A putative lipoprotein from Teredinibacter turnerae poses a problem of mixed chemistry. Its largely helical binding site sets leucine, methionine and phenylalanine side chains beside two neighboring carboxylates, several lysines and histidines, and exposed backbone. An antibody covering this surface has to accommodate both hydrocarbon and polar groups that would otherwise be in water.

The target sequence is: MHKRTLLVIALVFTVITGCSRHSELHEAMETMGDSFKAMRNETDKAKLQEELAAFKGALDIAIQQKIMPEDQSVFDEGMKKTQEALAQLEAAVASGNDAAIAEALKKVGGFRKEFHEKLGVK

The starting antibody Fv is: VH: QVQLQQSGPELVRPGVSVKISCKGSGHTFTNSPMHWVRQSHVKSLEWIGVIRPGNGKTNYNQRFKGKATMTVDKSSSTAYLELARLTSEDSAIYYCSRTTIYGPTGLDYWGQGTTLTVSS VL: DIMLTQSPLSLPVSLGDQASISCRSSQGLLDSSGINWLEWYLQKPGQSPKLLIYKASNRASGVPDRFSGSGSGTDFILKISRVEAEDLGVYYCFQVLQTPYTFGGGTKLEIK

Structure prediction before any mutation:
Amino acid sequence: MHKRTLLVIALVFTVITGCSRHSELHEAMETMGDSFKAMRNETDKAKLQEELAAFKGALDIAIQQKIMPEDQSVFDEGMKKTQEALAQLEAAVASGNDAAIAEALKKVGGFRKEFHEKLGVK
Amino acid sequence: QVQLQQSGPELVRPGVSVKISCKGSGHTFTNSPMHWVRQSHVKSLEWIGVIRPGNGKTNYNQRFKGKATMTVDKSSSTAYLELARLTSEDSAIYYCSRTTIYGPTGLDYWGQGTTLTVSS
Amino acid sequence: DIMLTQSPLSLPVSLGDQASISCRSSQGLLDSSGINWLEWYLQKPGQSPKLLIYKASNRASGVPDRFSGSGSGTDFILKISRVEAEDLGVYYCFQVLQTPYTFGGGTKLEIK
Repeated sequence: MHKRTLLVIALVFTVITGCSRHSELHEAMETMGDSFKAMRNETDKAKLQEELAAFKGALDIAIQQKIMPEDQSVFDEGMKKTQEALAQLEAAVASGNDAAIAEALKKVGGFRKEFHEKLGVK
Repeated sequence: QVQLQQSGPELVRPGVSVKISCKGSGHTFTNSPMHWVRQSHVKSLEWIGVIRPGNGKTNYNQRFKGKATMTVDKSSSTAYLELARLTSEDSAIYYCSRTTIYGPTGLDYWGQGTTLTVSS
Repeated sequence: DIMLTQSPLSLPVSLGDQASISCRSSQGLLDSSGINWLEWYLQKPGQSPKLLIYKASNRASGVPDRFSGSGSGTDFILKISRVEAEDLGVYYCFQVLQTPYTFGGGTKLEIK
């Protein structure tokens, strides 16, 4: 539940020193991961559209963020490919075509895996 | 609470090799690039390089190629710095430090340092 | 390599003073997206360096707002608006625009 919220840091508890704040990018990447996992097993169109909207909102945030210069081009390419796959997923969900939805989800997952491997993360 | 715990001080003779360890806890080790930095009286702080624990990819400061070898053991969340063919010029405090790819980009947590003394 | 030159090398102060520490880079640290890839660190005696500022002007978590970073391109300044005893130590700038990443030579903030 809390891991899907952009602002997991509770204001009351963050007054206590020692709590780490999550960056806007970190929160966006977590939301994308959670939404993708939820979409993979979802058959209800309304719930699928809800998770897709959460994914898209997080992607819009992530695209605007800057990371270390040596990693930026790999990150930007990954975000661009994900954005293109997301557009295909949006169209597939709108049409209700289950085969197209499955194909677009496979592309989103594949691009995420590819650029995370290039960045040396999981 | 992220912690980086380094191995203890080393006193060695010239010509040998040493391997310094840095064990991470309180964070996802495989998502945090690990940097190595040394501090000497002569040159103050010098960046040695960075290793990415997820795939073992390294980027070395050219001045340390052939001197330093960085590795990781993902199963124990431990990074290693091996220093070869030691001379008195290698006497320094060696730090590990981590950053994040998706978080703030600075070296936000540092090990306590490992003092290396190379003396005859 | 990008060289960072800090000044002054030593900065004696009284507690409560404002302090300014300069870092000059041999090359511009501003990238095409408008970000300056410069960091500031404080090292107290016998301790590891601690991150203060990243991307030239962003305070790291837990860093008091009396610390502020500014500057762009080749010229950067760290300001401490009201020096406290816990602020004493050696300040380093550090560039992460391109490898090898490099530190400045340090500025010692000390009681006069």

Residues are numbered sequentially along each chain. All structures and outcomes here come from computational prediction and scoring of the interface, not from measurement.

The first variant combines heavy-chain Arg52Asn and Thr105Gln, and it scores below the starting design. Originally, heavy-chain Arg52 in CDR-H2 forms salt bridges with target Glu70 and Asp71 and hydrogen-bonds to the backbone of target Leu119, while Thr105 in CDR-H3 rests against target Ile67 and Met68. The variant yields no reliable binding geometry, so its contacts are unknown. Losing the charge that faces the acidic pair is a plausible cause, but the two mutations cannot be separated. Neither is kept.

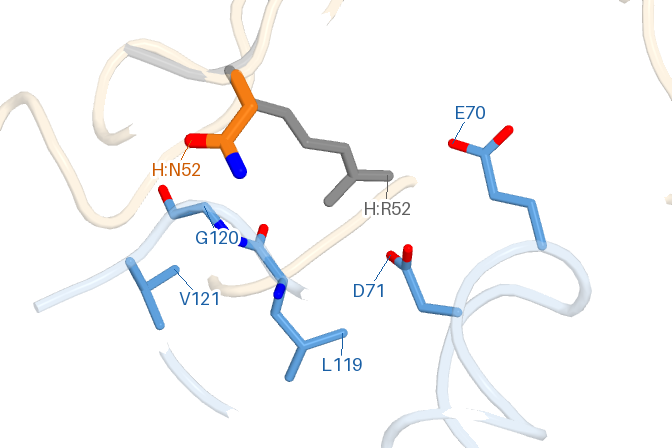
Heavy-chain Arg52Asn is overlaid on the earlier pose near target Glu70, Asp71 and Leu119, with the old side chain gray, the new one orange and target residues blue. The close-ups each come from a single predicted structure, whose polar contacts are dashed; the text counts only contacts that most of the models share.

With heavy-chain Thr100Glu in CDR-H3, predicted affinity is higher than at the start. The threonine has no consistent target contact, whereas the longer glutamate just reaches target His26. Elsewhere, heavy-chain Lys74 no longer sits near the like charge of target Lys122. A polar partner for the histidine and reduced repulsion may both help. This becomes the best design so far.

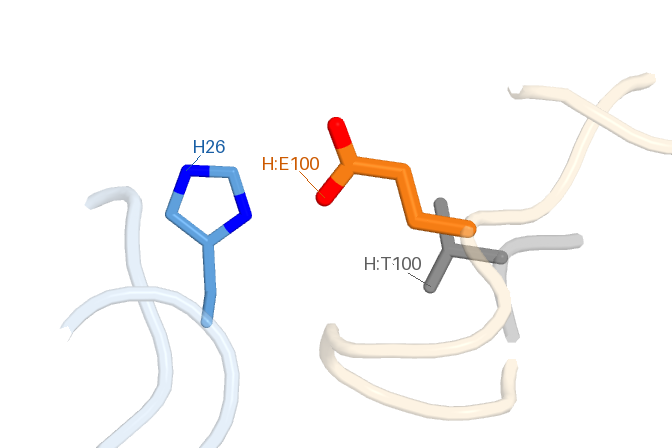
Heavy-chain Thr100Glu is shown beside target His26.

Heavy-chain Gly103Ala, in the same loop, makes computed binding go down. Either residue only grazes target Ser23, but surrounding contacts shift. Heavy-chain Tyr102 trades packing against target His116 for His26, and heavy-chain Pro104 meets target Ile67. Heavy-chain Thr105 leaves target Met68, and light-chain Lys55 loses its hydrogen bond to the backbone of target Lys66. Glycine may permit a loop shape that alanine disturbs, and it stays.

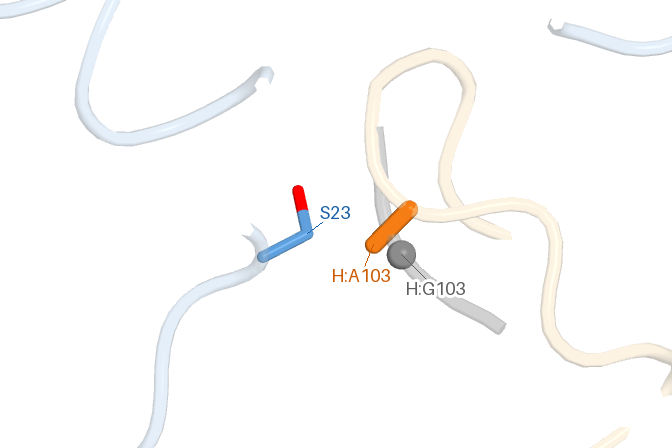
Heavy-chain Gly103Ala is shown near target Ser23, with the old binder overlaid on the new pose.

Light-chain Tyr101Met in CDR-L3 scores below the best design so far. The tyrosine lies against target Met68 and hydrogen-bonds to target Glu70; methionine, with neither ring nor hydroxyl, scarcely reaches them. Heavy-chain Asn59 picks up a hydrogen bond to that glutamate, but heavy-chain Arg52 loses its bond to the backbone of target Leu119. The exchange appears unfavorable in this setting, and the tyrosine is retained.

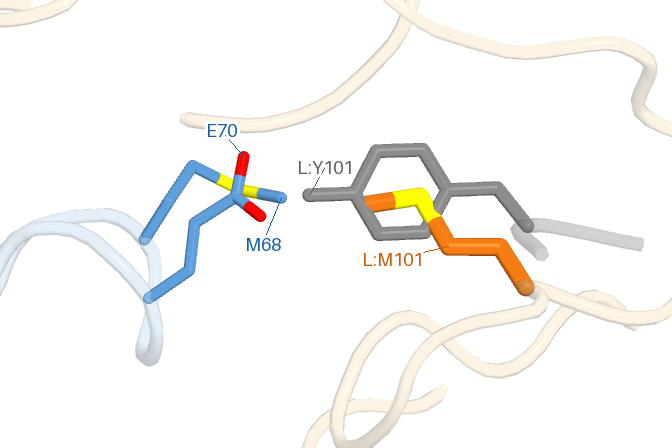
Light-chain Tyr101Met appears with target Met68 and Glu70.

When heavy-chain Pro33Lys is paired with light-chain Val96Ile, predicted affinity is far higher. The CDR-H1 proline has no stable target contact, but lysine forms salt bridges with target Glu70 and Asp71, joining heavy-chain Arg52. In CDR-L3, isoleucine packs against target Met68 as valine does, with an extra carbon.

Elsewhere, heavy-chain Glu100 now hydrogen-bonds to target His26, and heavy-chain Thr30 and Thr99 settle against target Lys122 and Met68, respectively. Heavy-chain Arg52 gives up packing against target Gly120, as does heavy-chain Thr105 against target Met68. A second cation at the acidic pair is an appealing explanation for the gain, although neither mutation is tested alone. Both are carried forward.

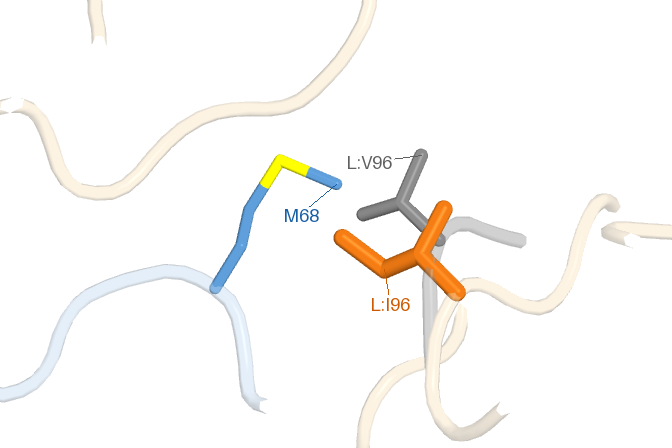
Light-chain Val96Ile is drawn next to target Met68.

Heavy-chain Tyr102Leu with light-chain Thr99Pro leaves computed binding about the same. The CDR-H3 tyrosine lies among target Leu25, Met29, Phe75, His116, Leu119 and Val121, with hydrogen bonds to target Ser23 and His116. Leucine keeps only the packing against Leu25, Met29 and Phe75, and heavy-chain Gly54 and Asn55 lose hydrogen bonds to the target backbone. Light-chain position 99 remains at the fringe of target Glu70, while light-chain Lys55 gains packing against target Lys66. The retained hydrophobic contacts may supply much of what tyrosine offers, or the proline may compensate. Neither mutation is adopted.

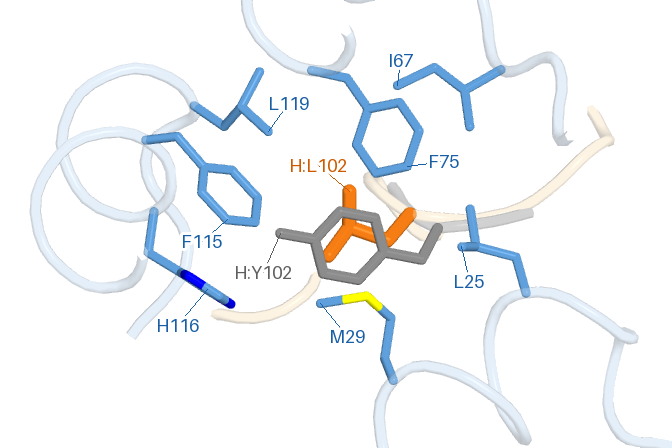
Heavy-chain Tyr102Leu is shown among target Leu25, Met29, Phe75, His116 and Leu119.

For heavy-chain Asn55Phe together with light-chain Ser33Asp, predicted affinity is lower. The CDR-H2 asparagine hydrogen-bonds to the backbone of target Glu117 and lies against target Gly120. Phenylalanine cannot make that bond and simply leans on Glu117. In CDR-L1, aspartate preserves the serine's packing against target Lys66 and adds a salt bridge, while heavy-chain Thr30 loses its hold on target Lys122. The lost backbone bonds may outweigh the new charge pair, and both mutations are dropped.

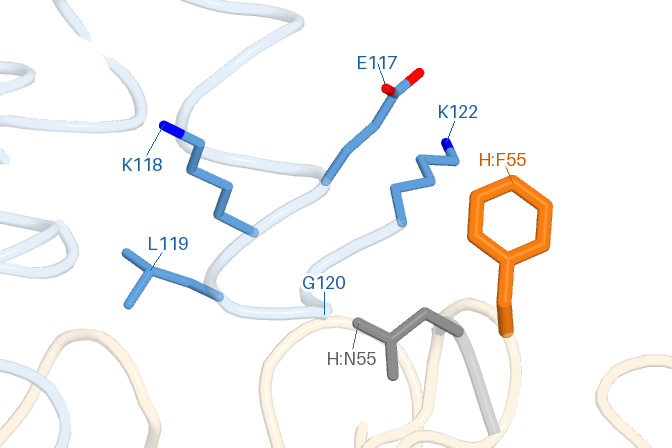
Heavy-chain Asn55Phe appears alongside target Glu117, Gly120 and Lys122.

Computed binding goes down with light-chain Trp37Lys in CDR-L1. The broad indole covers target Lys66, Ile67, Met68 and Pro69. Lysine hydrogen-bonds to the backbone of Ile67 but packs only against Pro69, and light-chain Lys55 loses its bond to the backbone of target Lys66. A slender, charged side chain seems a poor replacement for a flat ring here, so tryptophan remains.

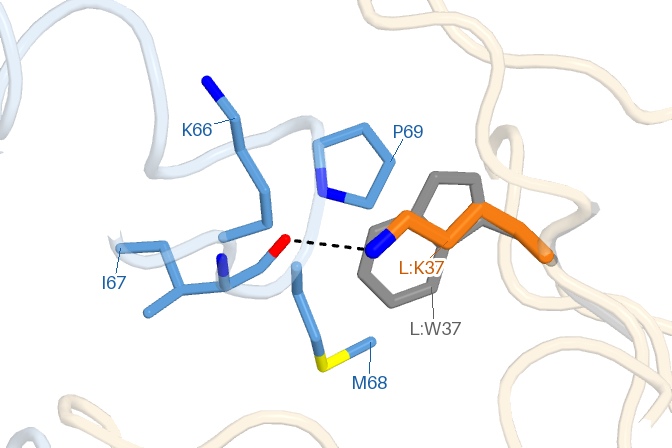
Light-chain Trp37Lys is shown with target Lys66, Ile67, Met68 and Pro69.

A variant carrying heavy-chain Ile101Phe and light-chain Tyr101Phe scores below the best design so far. The heavy-chain phenylalanine keeps the isoleucine's contacts with target Leu119 and Val121 and adds Gly120. The light-chain phenylalanine still meets target Met68 but has no hydroxyl for target Glu70. Heavy-chain Thr105 gains packing against target Ile67 and Met68, while heavy-chain Glu100 loses its bond to target His26. Extra packing apparently fails to repay the lost hydrogen bonds, though either mutation could be responsible. Neither is retained.

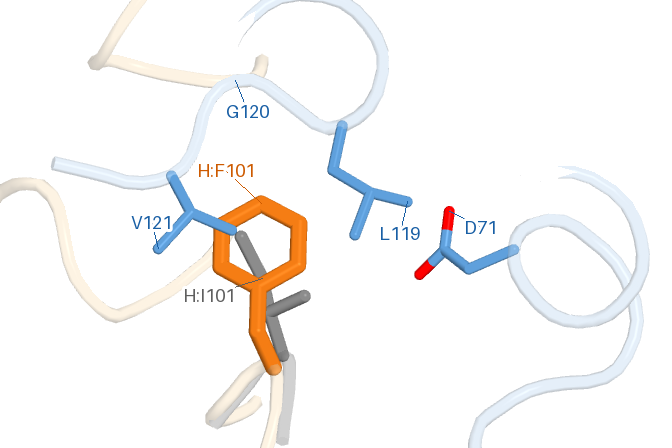
Heavy-chain Ile101Phe is drawn with target Asp71, Leu119, Gly120 and Val121.

With heavy-chain Arg52Phe and Tyr102Asn, predicted affinity is far lower. No dependable pose emerges, so any explanation rests on the earlier contacts. Phenylalanine cannot reproduce the arginine's salt bridges to target Glu70 and Asp71, and a small, polar asparagine seems ill suited to the tyrosine's place among target Leu25, Met29 and Phe75. Each mutation's share is unknown, and both are discarded.

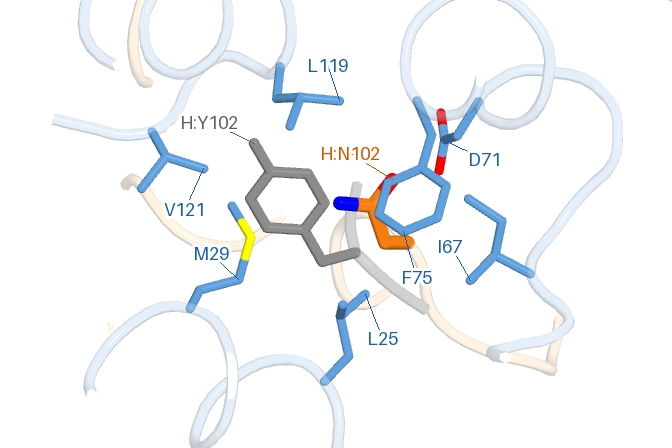
Heavy-chain Tyr102Asn is shown with target Leu25, Met29, Phe75, Leu119 and Val121.

Heavy-chain Pro104Ile in CDR-H3 sends computed binding down. Proline only skims target Ser23 and Lys66, whereas isoleucine packs against target His22. Heavy-chain Tyr102 gains contact with target Phe115 but loses its backbone hydrogen bond to Ser23 and its packing against His116. The backbone bond between heavy-chain Thr30 and target Lys122 also disappears. Proline may serve mainly to hold the loop in shape, and it is kept.

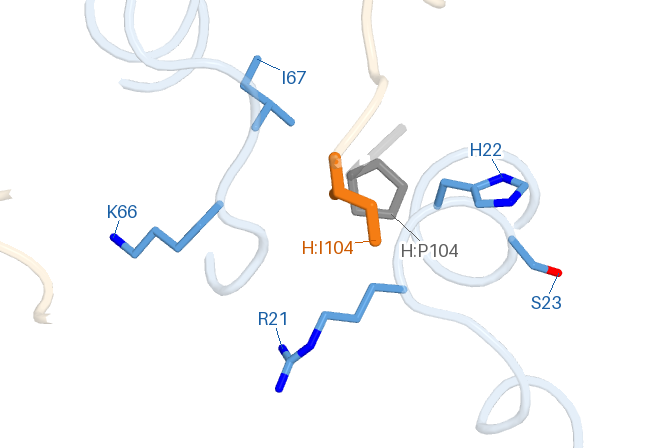
Heavy-chain Pro104Ile appears near target His22, Ser23 and Lys66.

Light-chain Ser33Met and Leu97Gln together score below the best design so far. Local contacts change little: position 33 still rests on target Lys66, and position 97 in CDR-L3 still brushes target Pro69. Farther away, heavy-chain Thr105 gains packing against target Ile67 and Met68, and heavy-chain Glu100 loses its bond to target His26. That loss may contribute, but contacts at the mutated positions do not explain the result. The pair is set aside.

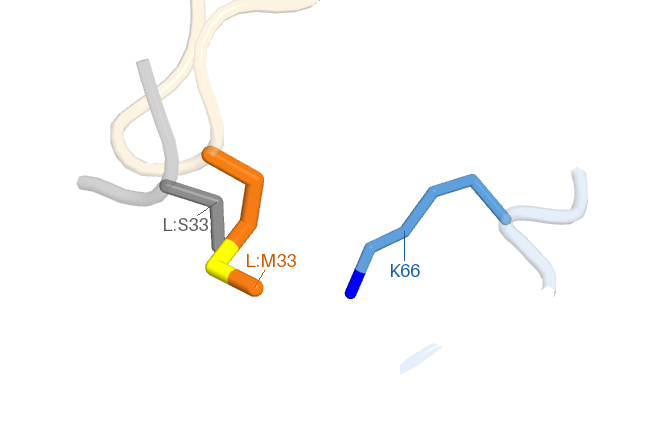
Light-chain Ser33Met is drawn beside target Lys66.

Predicted affinity is essentially unchanged by light-chain Ser61Ile with Tyr101Thr. Position 61 in CDR-L2 has only glancing contact with target Arg21 either way. Threonine gives up the tyrosine's contacts with target Met68 and Glu70, and nothing evident makes up for them. The tyrosine is therefore dispensable in this combination, which cautions against blaming the methionine and phenylalanine results on its lost contacts alone. The best design so far stands.

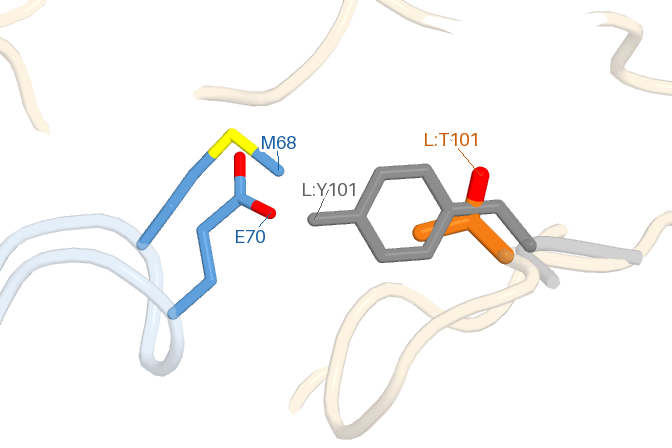
Light-chain Tyr101Thr is shown with target Met68 and Glu70.

With heavy-chain Asn31Ser and Thr99Ser, computed binding goes up. In CDR-H1, asparagine lightly touches target Val121 and Lys122, and serine grazes only Val121. In CDR-H3, threonine's packing against target Met68 dwindles to a marginal contact. Smaller side chains might let the loops settle more easily, but the contacts themselves do not account for the gain. Both mutations are kept.

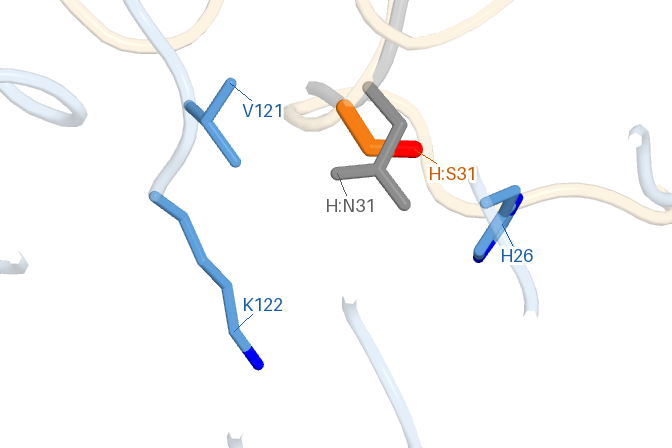
Heavy-chain Asn31Ser appears with target His26, Val121 and Lys122.

The best design overall carries heavy-chain Asn31Ser, Pro33Lys, Thr99Ser and Thr100Glu, plus light-chain Val96Ile. It scores far above the starting design, and its interface is predicted with confidence.

Its sequence is: VH: QVQLQQSGPELVRPGVSVKISCKGSGHTFTSSKMHWVRQSHVKSLEWIGVIRPGNGKTNYNQRFKGKATMTVDKSSSTAYLELARLTSEDSAIYYCSRSEIYGPTGLDYWGQGTTLTVSS VL: DIMLTQSPLSLPVSLGDQASISCRSSQGLLDSSGINWLEWYLQKPGQSPKLLIYKASNRASGVPDRFSGSGSGTDFILKISRVEAEDLGVYYCFQILQTPYTFGGGTKLEIK

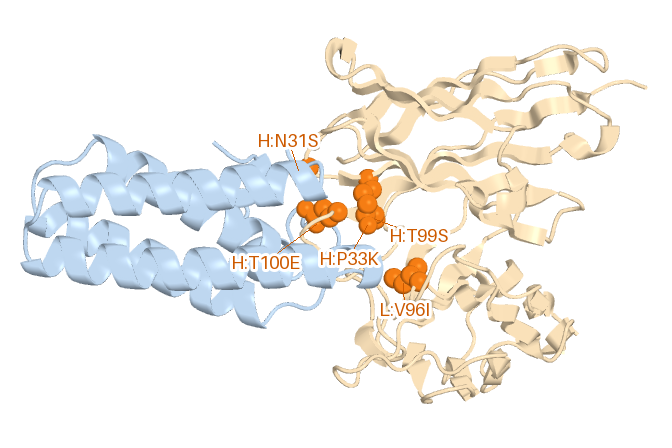
The final complex shows the target in pale blue and the binder in pale orange, with side chains that differ from the start as orange spheres.

The predictions favor positive charge facing target Glu70 and Asp71, supplied by heavy-chain Lys33 and Arg52, and a polar partner for target His26, supplied by heavy-chain Glu100. Heavy-chain Thr30, Gly54 and Asn55 add hydrogen bonds along the target's C-terminal backbone.

The patch around target Leu25, Met29 and Phe75 appears to want a sizable hydrophobic side chain at heavy-chain position 102, either tyrosine or possibly leucine, with heavy-chain Ile101 covering target Leu119 and Val121. Along target Lys66 to Pro69, the models favor the broad ring of light-chain Trp37, with light-chain Ile96 and Tyr101 against Met68, although that tyrosine is sometimes replaceable.

They also favor small serines together at heavy-chain positions 31 and 99, and leaving heavy-chain Gly103 and Pro104 intact. The changes to avoid, as far as paired mutations allow a judgment, are removing positive charge from beside the acidic pair, putting polar side chains in place of heavy-chain Tyr102 or light-chain Trp37, and trading hydrogen bonds for aromatic bulk.